# A helical minibinder for ribosomal protein bS6

A tyrosine in a loop is the landmark of this site on bS6, a protein of the small ribosomal subunit, here from a Nitrospirota bacterium. Nearby lie hydrophobic strand residues, a tryptophan and several basic side chains. The complexes described here are modeled, and every binding outcome is a prediction drawn from them, not a measurement.

Target sequence: MPQDYETLYIIKADLPDEDIDKEIESITKLVEPEEGASIIELNKWGKKRLAYSIKKQRYGFYVLLRFTAGSDVPGKLTRHFRFNENILKGIVVIYDHAAGREIEVVEKKPVTPAPAEESKSADTSNNEA

Starting design: QEREERRRRYLRYRRIAEALDAKLERNGSLSPREQRTFIYALIAMAQFSQEYPEEFRYLFEAQ

The two are predicted to dock like this:
Amino acid sequence: MPQDYETLYIIKADLPDEDIDKEIESITKLVEPEEGASIIELNKWGKKRLAYSIKKQRYGFYVLLRFTAGSDVPGKLTRHFRFNENILKGIVVIYDHAAGREIEVVEKKPVTPAPAEESKSADTSNNEA
Amino acid sequence: QEREERRRRYLRYRRIAEALDAKLERNGSLSPREQRTFIYALIAMAQFSQEYPEEFRYLFEAQ
């Protein structure tokens, strides 16, 4: 039965943009058995400094892909990530909408403390730095 | 205070991600729960860097 998955993969950022796009297209085709049928969300977050070094790289191109696919696709993705030298890291999991993990991150600030922006945020970035 | 809380959360995610990455490299695999923890830590850090770029750069200056 089809299931919702989420994958984050990080592409070597020193590749030409054309090659980065080819990697994204290849992965998208791998998870989408029929043209246009299964993508929930594709976010090209772009080049970001890595929180820690991976394969001696300091930067990576982050892509978040949420999709619906058959249960054999995560294994195919994992193998693709393992054998592709241009992929610094790739992880596939079941996308659990009910857990609310992504919703919590999207709501970065509590709604209730409207005064918080007056007392908290205004001073911390300037004073602490 | 909210900025300091975000900083602590980011650093916790980084420690978790580094530990799980090292385990993955050592063992060749992670359990399903470890995989979920790993990807969510990476996602959270990436979202933090996208939405709070000045705070993100500050974290690397402190290193």

The binder has 63 residues in three helices. The first lies against the target's Tyr52, the second crosses the strands from Ile91 to Trp45, and the third reaches Arg49. Each candidate is made from the working design, the best so far, and compared with it.

## The tyrosine loop and the strands

The first candidate has isoleucine in place of Ala17, aspartate in place of Glu18 and arginine in place of Glu51. Ala17 and Glu18 rest against the target's Tyr52, while Glu51 grazes its Lys108. The set is predicted to be strongly deleterious. The model cannot place the binder reliably, so no contacts explain why.

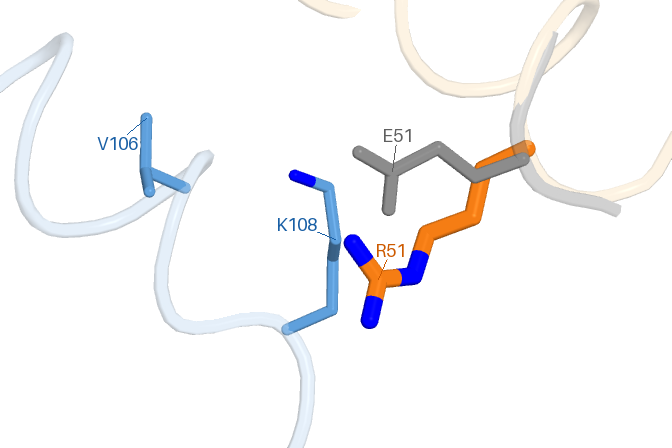
Arginine in place of Glu51, overlaid on the earlier pose near target Val106 and Lys108, with the old side chain gray, the new one orange and target residues blue. These views use one predicted model apiece and draw its polar contacts as dashes; only those that persist from model to model count as bonds in the text.

Next come asparagine in place of Ile39 and tyrosine in place of Phe60. Ile39 covers target Glu6, Thr7, Leu8, Ile91 and Val93, and Phe60 meets Arg49 and Ala51. This candidate ranks far lower, again without a dependable pose. A polar amide plausibly suits that largely hydrophobic patch poorly, though the tyrosine may share the blame.

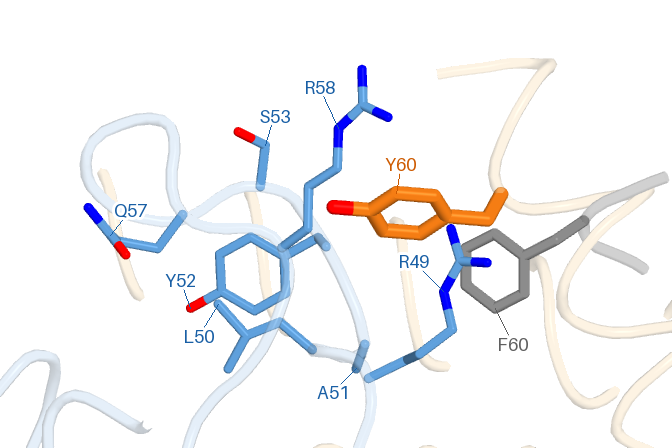
Tyrosine in place of Phe60, beside target Arg49, Leu50, Ala51 and Tyr52.

Another candidate carries glutamine in place of Asp21, glycine in place of Arg36 and asparagine in place of Gln50. On the target, Asp21 hydrogen-bonds to Tyr52 and pairs with Lys89, Arg36 touches Val93 and bonds to the Ile94 backbone, and Gln50 brushes Trp45 and Lys48. It is a far poorer predicted binder, with no credible placement. Losing Asp21's charge and putting flexible glycine in a helix could both contribute.

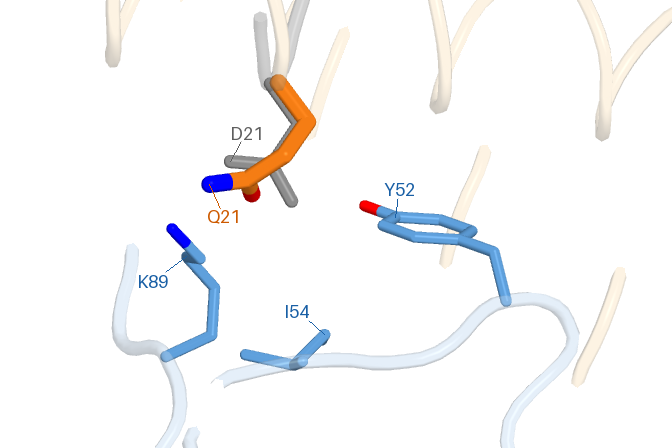
Glutamine in place of Asp21, overlaid on the earlier pose near target Tyr52, Ile54 and Lys89.

The second helix then takes serine in place of Gln35, which skims target residues Ile91 to Val93, and leucine in place of Ile39, over the strand patch. The pair ranks higher and becomes the working design. The binder repositions, Ser35 stays peripheral, and Leu39 covers the patch except for Glu6, which now hydrogen-bonds to the binder's Tyr40. Leucine may preserve the hydrophobic cover while making room for that bond.

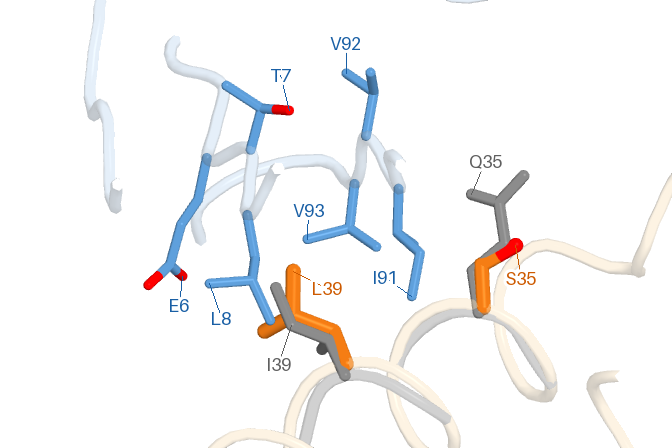
Leucine in place of Ile39 and serine in place of Gln35, with the old binder overlaid on the new pose, near target Leu8, Ile91 and Val93.

## Along the central helix and its neighbors

Alanine in place of Ile43 comes with tyrosine in place of Ser49 and glutamate in place of Gln50. Ile43 leans on target Trp45, Ser49 has no lasting partner, and Gln50 hydrogen-bonds to target Lys48. The combination is predicted to be neutral and is not kept. Ala43 still reaches Trp45, Tyr49 meets target Lys48 and Arg49, and Glu50 forms a salt bridge with Lys48. Loss of the binder's Tyr40 bond may offset these gains.

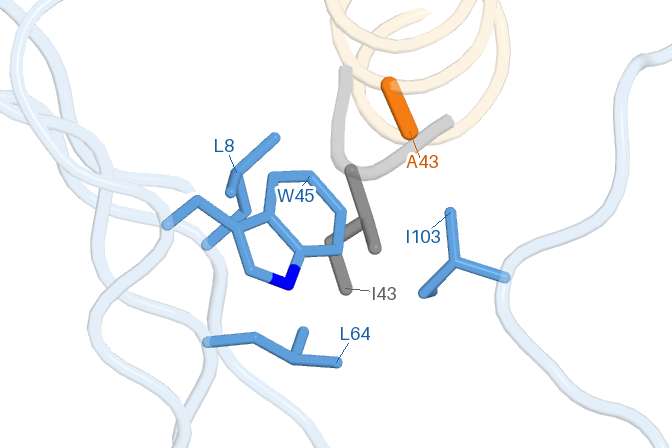
Alanine in place of Ile43, near target Leu8, Trp45 and Leu64.

The next changes are aspartate in place of Glu34, which makes no regular contact, and aspartate in place of Phe38, which lies over target Lys89 and Ile91. The candidate is much less likely to bind, by the model. Asp38 pairs with Lys89, but the binder's Glu25 loses its own bridge to that lysine, and Tyr40 loses its bond. A carboxylate beside Ile91 is probably a poor substitute for an aromatic ring.

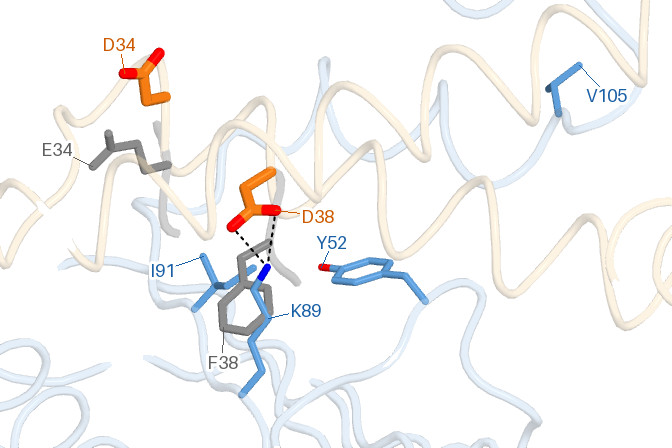
Aspartate in place of both Phe38 and Glu34, with target Tyr52, Lys89 and Ile91.

Glycine in place of Asp21, the partner of target Tyr52 and Lys89, accompanies glutamine in place of Arg36, which meets target Val93 and Ile94 and sits near the like-charged Arg101. The result ranks far lower. Both new residues make only faint contact, and the binder's Arg14, Ala17 and Glu18 come away from the tyrosine loop. This suggests that Asp21 helps hold the first helix in position.

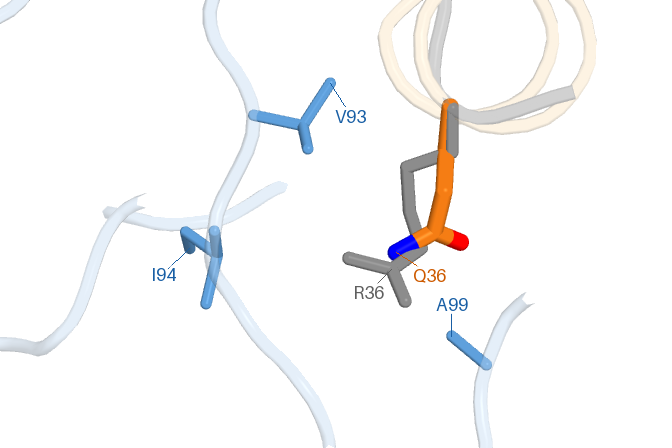
Glutamine in place of Arg36, with the old binder overlaid on the new pose, near target Val93, Ile94 and Ala99.

Now the binder has aspartate in place of Glu18, against target Tyr52, and leucine in place of Ile43, against target Trp45. It is a poorer predicted binder. Leu43 adds target Leu8 and Leu64, but the shorter Asp18 hardly reaches Tyr52. The binder's Arg14 also leaves Ala51 and its Ala46 leaves Lys48, losses that may outweigh the added packing.

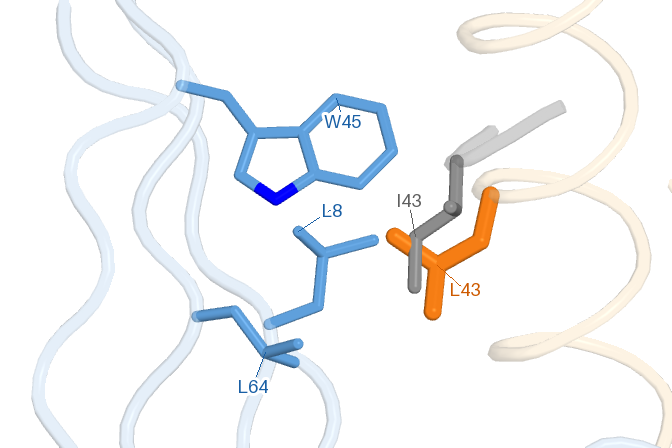
Leucine in place of Ile43, among target Leu8, Trp45 and Leu64.

Glutamine in place of Ser29, a loop residue with no consistent contact, is paired with asparagine in place of Arg36, beside target Val93 and Ile94. The candidate ranks about level and is set aside. Gln29 finds no partner, and Asn36 only grazes Val93. Arg36's backbone bond thus seems dispensable, which points toward position 21 in the earlier losses that involved both positions.

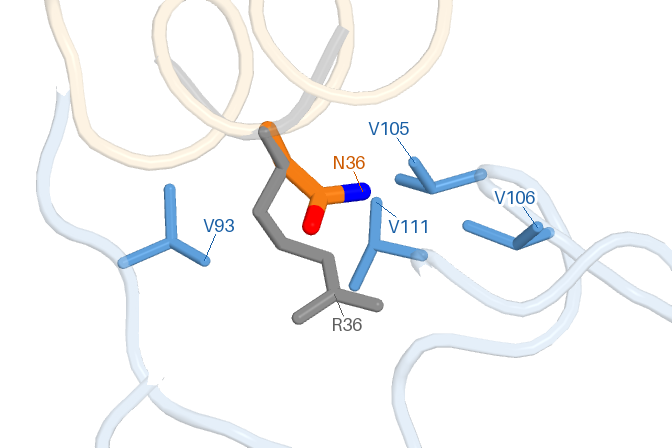
Asparagine in place of Arg36, with the old binder overlaid on the new pose, near target Val93, Val105 and Val106.

## The rim of the site

One candidate introduces tryptophan in place of Gly28, which skims target Arg82, and valine in place of Gln47, which rests on target Trp45. The predicted effect is neutral, so the working design stands. Trp28 lies against Arg82, and Val47 meets target Glu107 instead of Trp45. These edge contacts appear to bring no net gain.

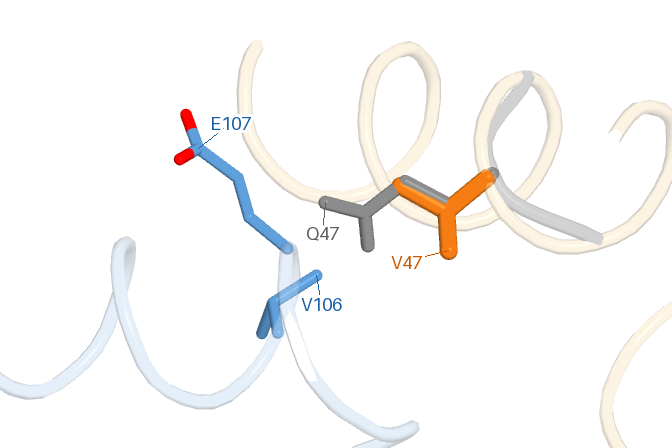
Valine in place of Gln47, with the old binder overlaid on the new pose, near target Val106 and Glu107.

The first helix receives arginine in place of Tyr10 and methionine in place of Leu24, residues in light contact with target Ala51 and Lys89, respectively. The changes are predicted to be deleterious. Met24 settles against Lys89, Arg10 has no stable partner, and the binder's Ala46 slips off Trp45. The cost may lie in this reseating, though the contacts do not establish a cause.

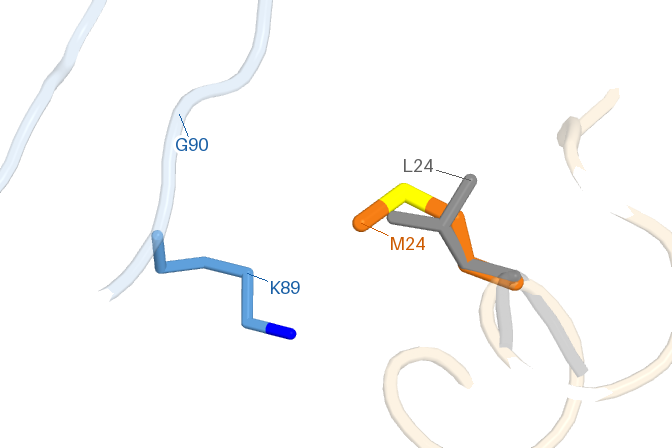
Methionine in place of Leu24, with the old binder overlaid on the new pose, near target Lys89 and Gly90.

Alanine in place of Ile43 and glutamate in place of Gln50 return, now with glutamate in place of Arg57. Ile43 and Gln50 contact target Trp45 and Lys48, while Arg57 has no persistent partner. The candidate is about as likely to bind, by the model, and is not adopted. The glutamates form salt bridges with target Lys48 and Arg49, and Ala43 keeps Trp45. The binder's Leu42 leaves Leu8, perhaps canceling the benefit.

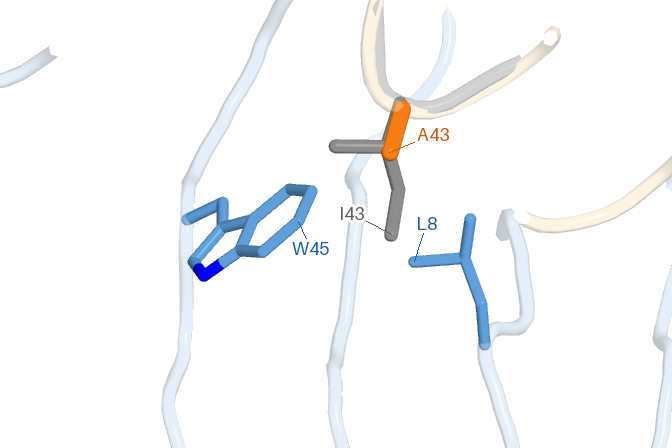
Alanine in place of Ile43, with the old binder overlaid on the new pose, near target Leu8 and Trp45.

Next are tyrosine in place of Leu24, glutamine in place of Glu25 and valine in place of Gln47. Leu24 brushes target Lys89, Glu25 forms a salt bridge with it, and Gln47 touches target Trp45. The set ranks lower. Tyr24 grazes target Thr78 and Arg82, Val47 stays on Trp45, and uncharged Gln25 gives up the bridge. That loss is a likely cost, even though the binder's Arg36 gains a bridge to Glu102.

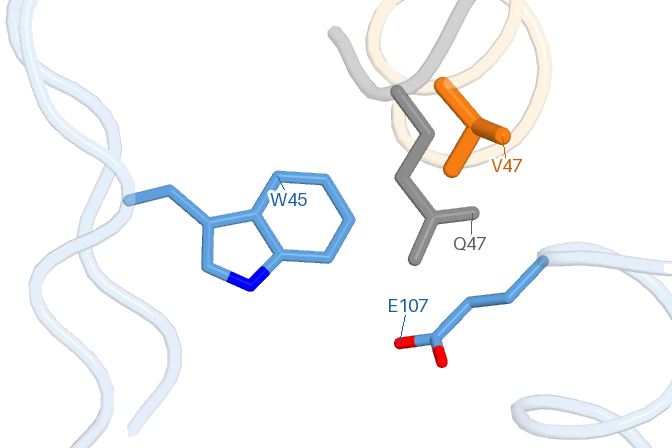
Valine in place of Gln47, with target Trp45 and Glu107.

## Around Tyr52 and Trp45

Isoleucine in place of Ala17, against target Tyr52, is combined with serine in place of Glu34, which has no regular partner. This is a poorer predicted binder. Ile17 keeps Tyr52 and Ser34 remains free, but the binder's Arg14 and Ala46 lose Ala51 and Lys48. The branched side chain may push the helix off its seat.

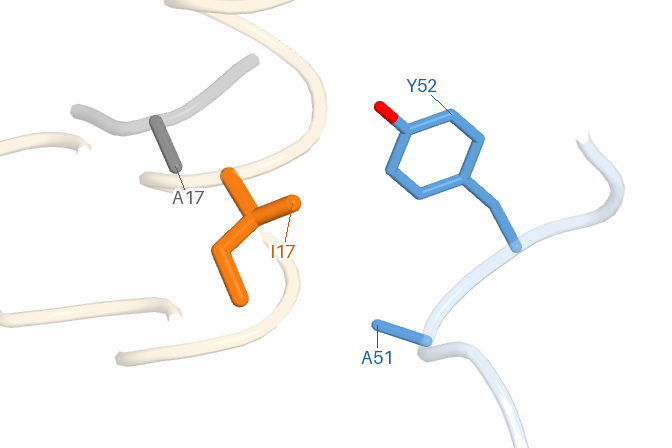
Isoleucine in place of Ala17, beside target Ala51 and Tyr52.

Isoleucine in place of Ala17 appears again, with valine in place of Asp21. Both original residues touch target Tyr52, and Asp21 also pairs with Lys89. The candidate ranks lower. Both new side chains meet Tyr52, with Ile17 also reaching Ala51, but valine can form neither of aspartate's polar bonds. The binder's Glu25 loses Lys89 too, so hydrophobic contact seems an inadequate replacement here.

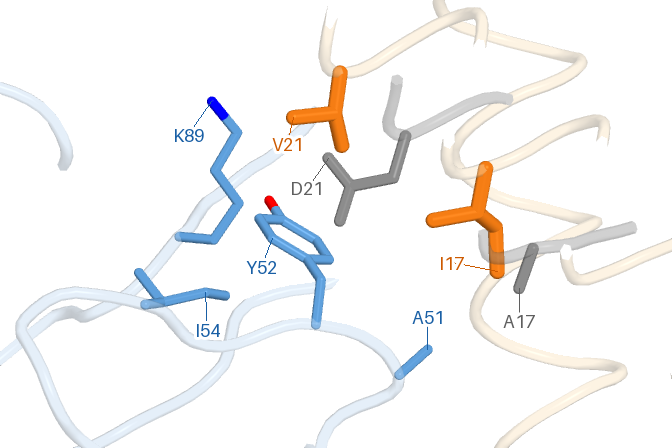
Valine in place of Asp21 and isoleucine in place of Ala17, near target Ala51, Tyr52 and Lys89.

Tyrosine in place of Gly28, at the edge of target Arg82, comes with tryptophan in place of Ala46, which nestles among target Trp45, Lys48 and Tyr62. The pair is predicted to be deleterious. Tyr28 lies against Arg82, while Trp46 gains no partners beyond alanine's and the binder moves. Since a large ring at position 28 was tolerated earlier, crowding at 46 is the likelier cause.

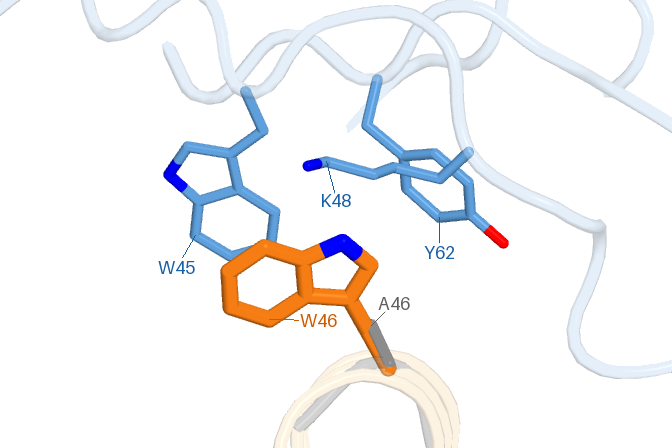
Tryptophan in place of Ala46, with the old binder overlaid on the new pose, near target Trp45, Lys48 and Tyr62.

## Lys48, Arg49 and the binder's tail

Glutamate in place of Gln50, the hydrogen-bond partner of target Lys48, is joined by valine in place of Phe60, which rests on target Arg49 and Ala51. This candidate is a far better predicted binder and becomes the working design. Glu50 lies along Lys48 and forms a salt bridge, and Val60 keeps Arg49. The binder's Tyr40 loses its bond to Glu6, but its Gln63 gains one to the Ala51 backbone. Glu50 appeared in two neutral candidates, so the smaller valine may be what matters, perhaps by letting the tail approach.

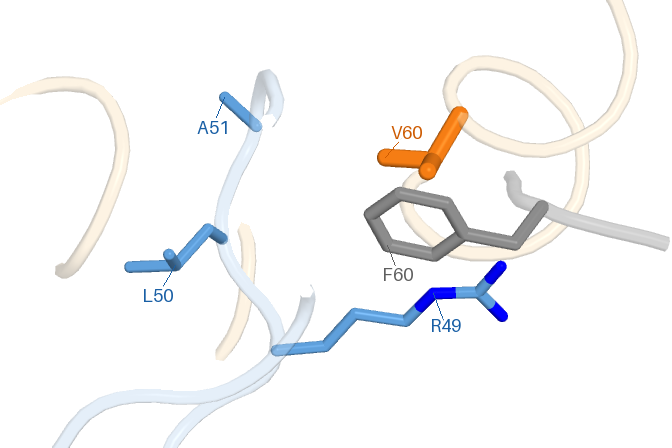
Valine in place of Phe60, beside target Arg49, Leu50 and Ala51.

On this background come alanine in place of Ile43, lysine in place of Gln47 and glutamate in place of Arg57. Ile43 touches target Trp45, Gln47 skims Ile103, and Arg57 now sits near the like-charged Arg49. The set ranks higher and is carried forward. Ala43 retains Trp45, Lys47 brushes target Glu104, and Glu57 pairs with Arg49. Turning repulsion into attraction is a plausible reason, and the earlier neutral result with Glu57 came from a pose without that repulsion.

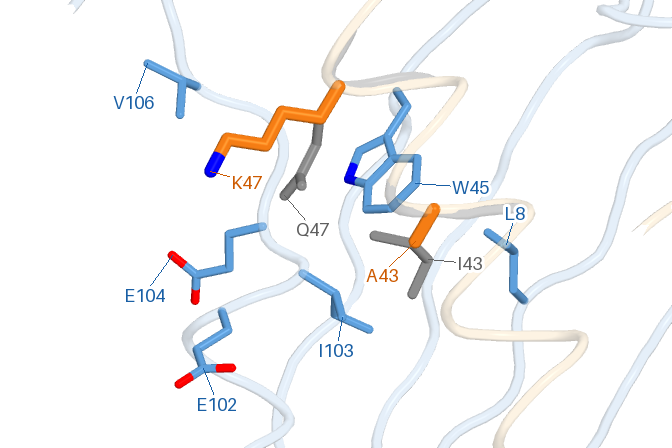
Alanine in place of Ile43 and lysine in place of Gln47, with the old binder overlaid on the new pose, near target Trp45, Ile103 and Glu104.

A further candidate has threonine in place of Ser49, which grazes target Lys48, and glycine in place of Gln63, which bonds to the target's Ala51 backbone. It is much less likely to bind, by the model, and is dropped. Thr49 remains marginal, but Gly63 loses its hold. The binder's Glu61 also loses a salt bridge to Arg49, and Glu50 no longer lies along Lys48. Gln63 may secure this end of the binder, although threonine could contribute to the loss.

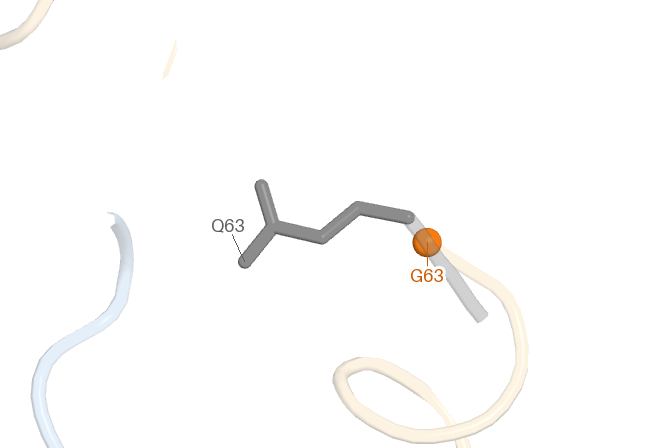
Glycine in place of Gln63, with the old binder overlaid on the new pose and no target residue close enough to be drawn.

## What the target wants

The best design carries Ser35, Leu39, Ala43, Lys47, Glu50, Glu57 and Val60. It ranks far above the start, and its interface is modeled with confidence.

Final design: QEREERRRRYLRYRRIAEALDAKLERNGSLSPRESRTFLYALAAMAKFSEEYPEEFEYLVEAQ

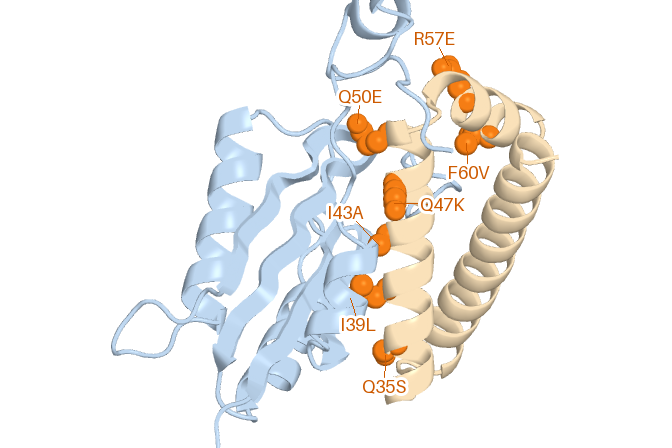
The final complex, with the target pale blue, the binder pale orange and the side chains that differ from the start as orange spheres.

Every candidate combines changes, so preferences at single positions are inferences. The predictions favor a hydrophobic center, with the binder's Phe38 and Leu39 covering target Leu8, Ile91 and Val93, and small residues at binder positions 17 and 46, against target Tyr52 and Trp45. Alanine also suffices at 43.

Around this center they favor acidic side chains facing the target's basic ones: Asp21 and Glu25 for Lys89, Glu50 for Lys48, and Glu57 and Glu61 for Arg49. The binder's Asp21 and Glu18 also hold Tyr52. In the tail, the favored arrangement is a compact valine at 60 and a glutamine at 63 that reaches the target's Ala51 backbone.

The predictions argue against polar residues at binder positions 38 and 39, added bulk at 17 or 46, shortening Glu18, removing the charge at 21 or 25, and stripping the side chain from Gln63.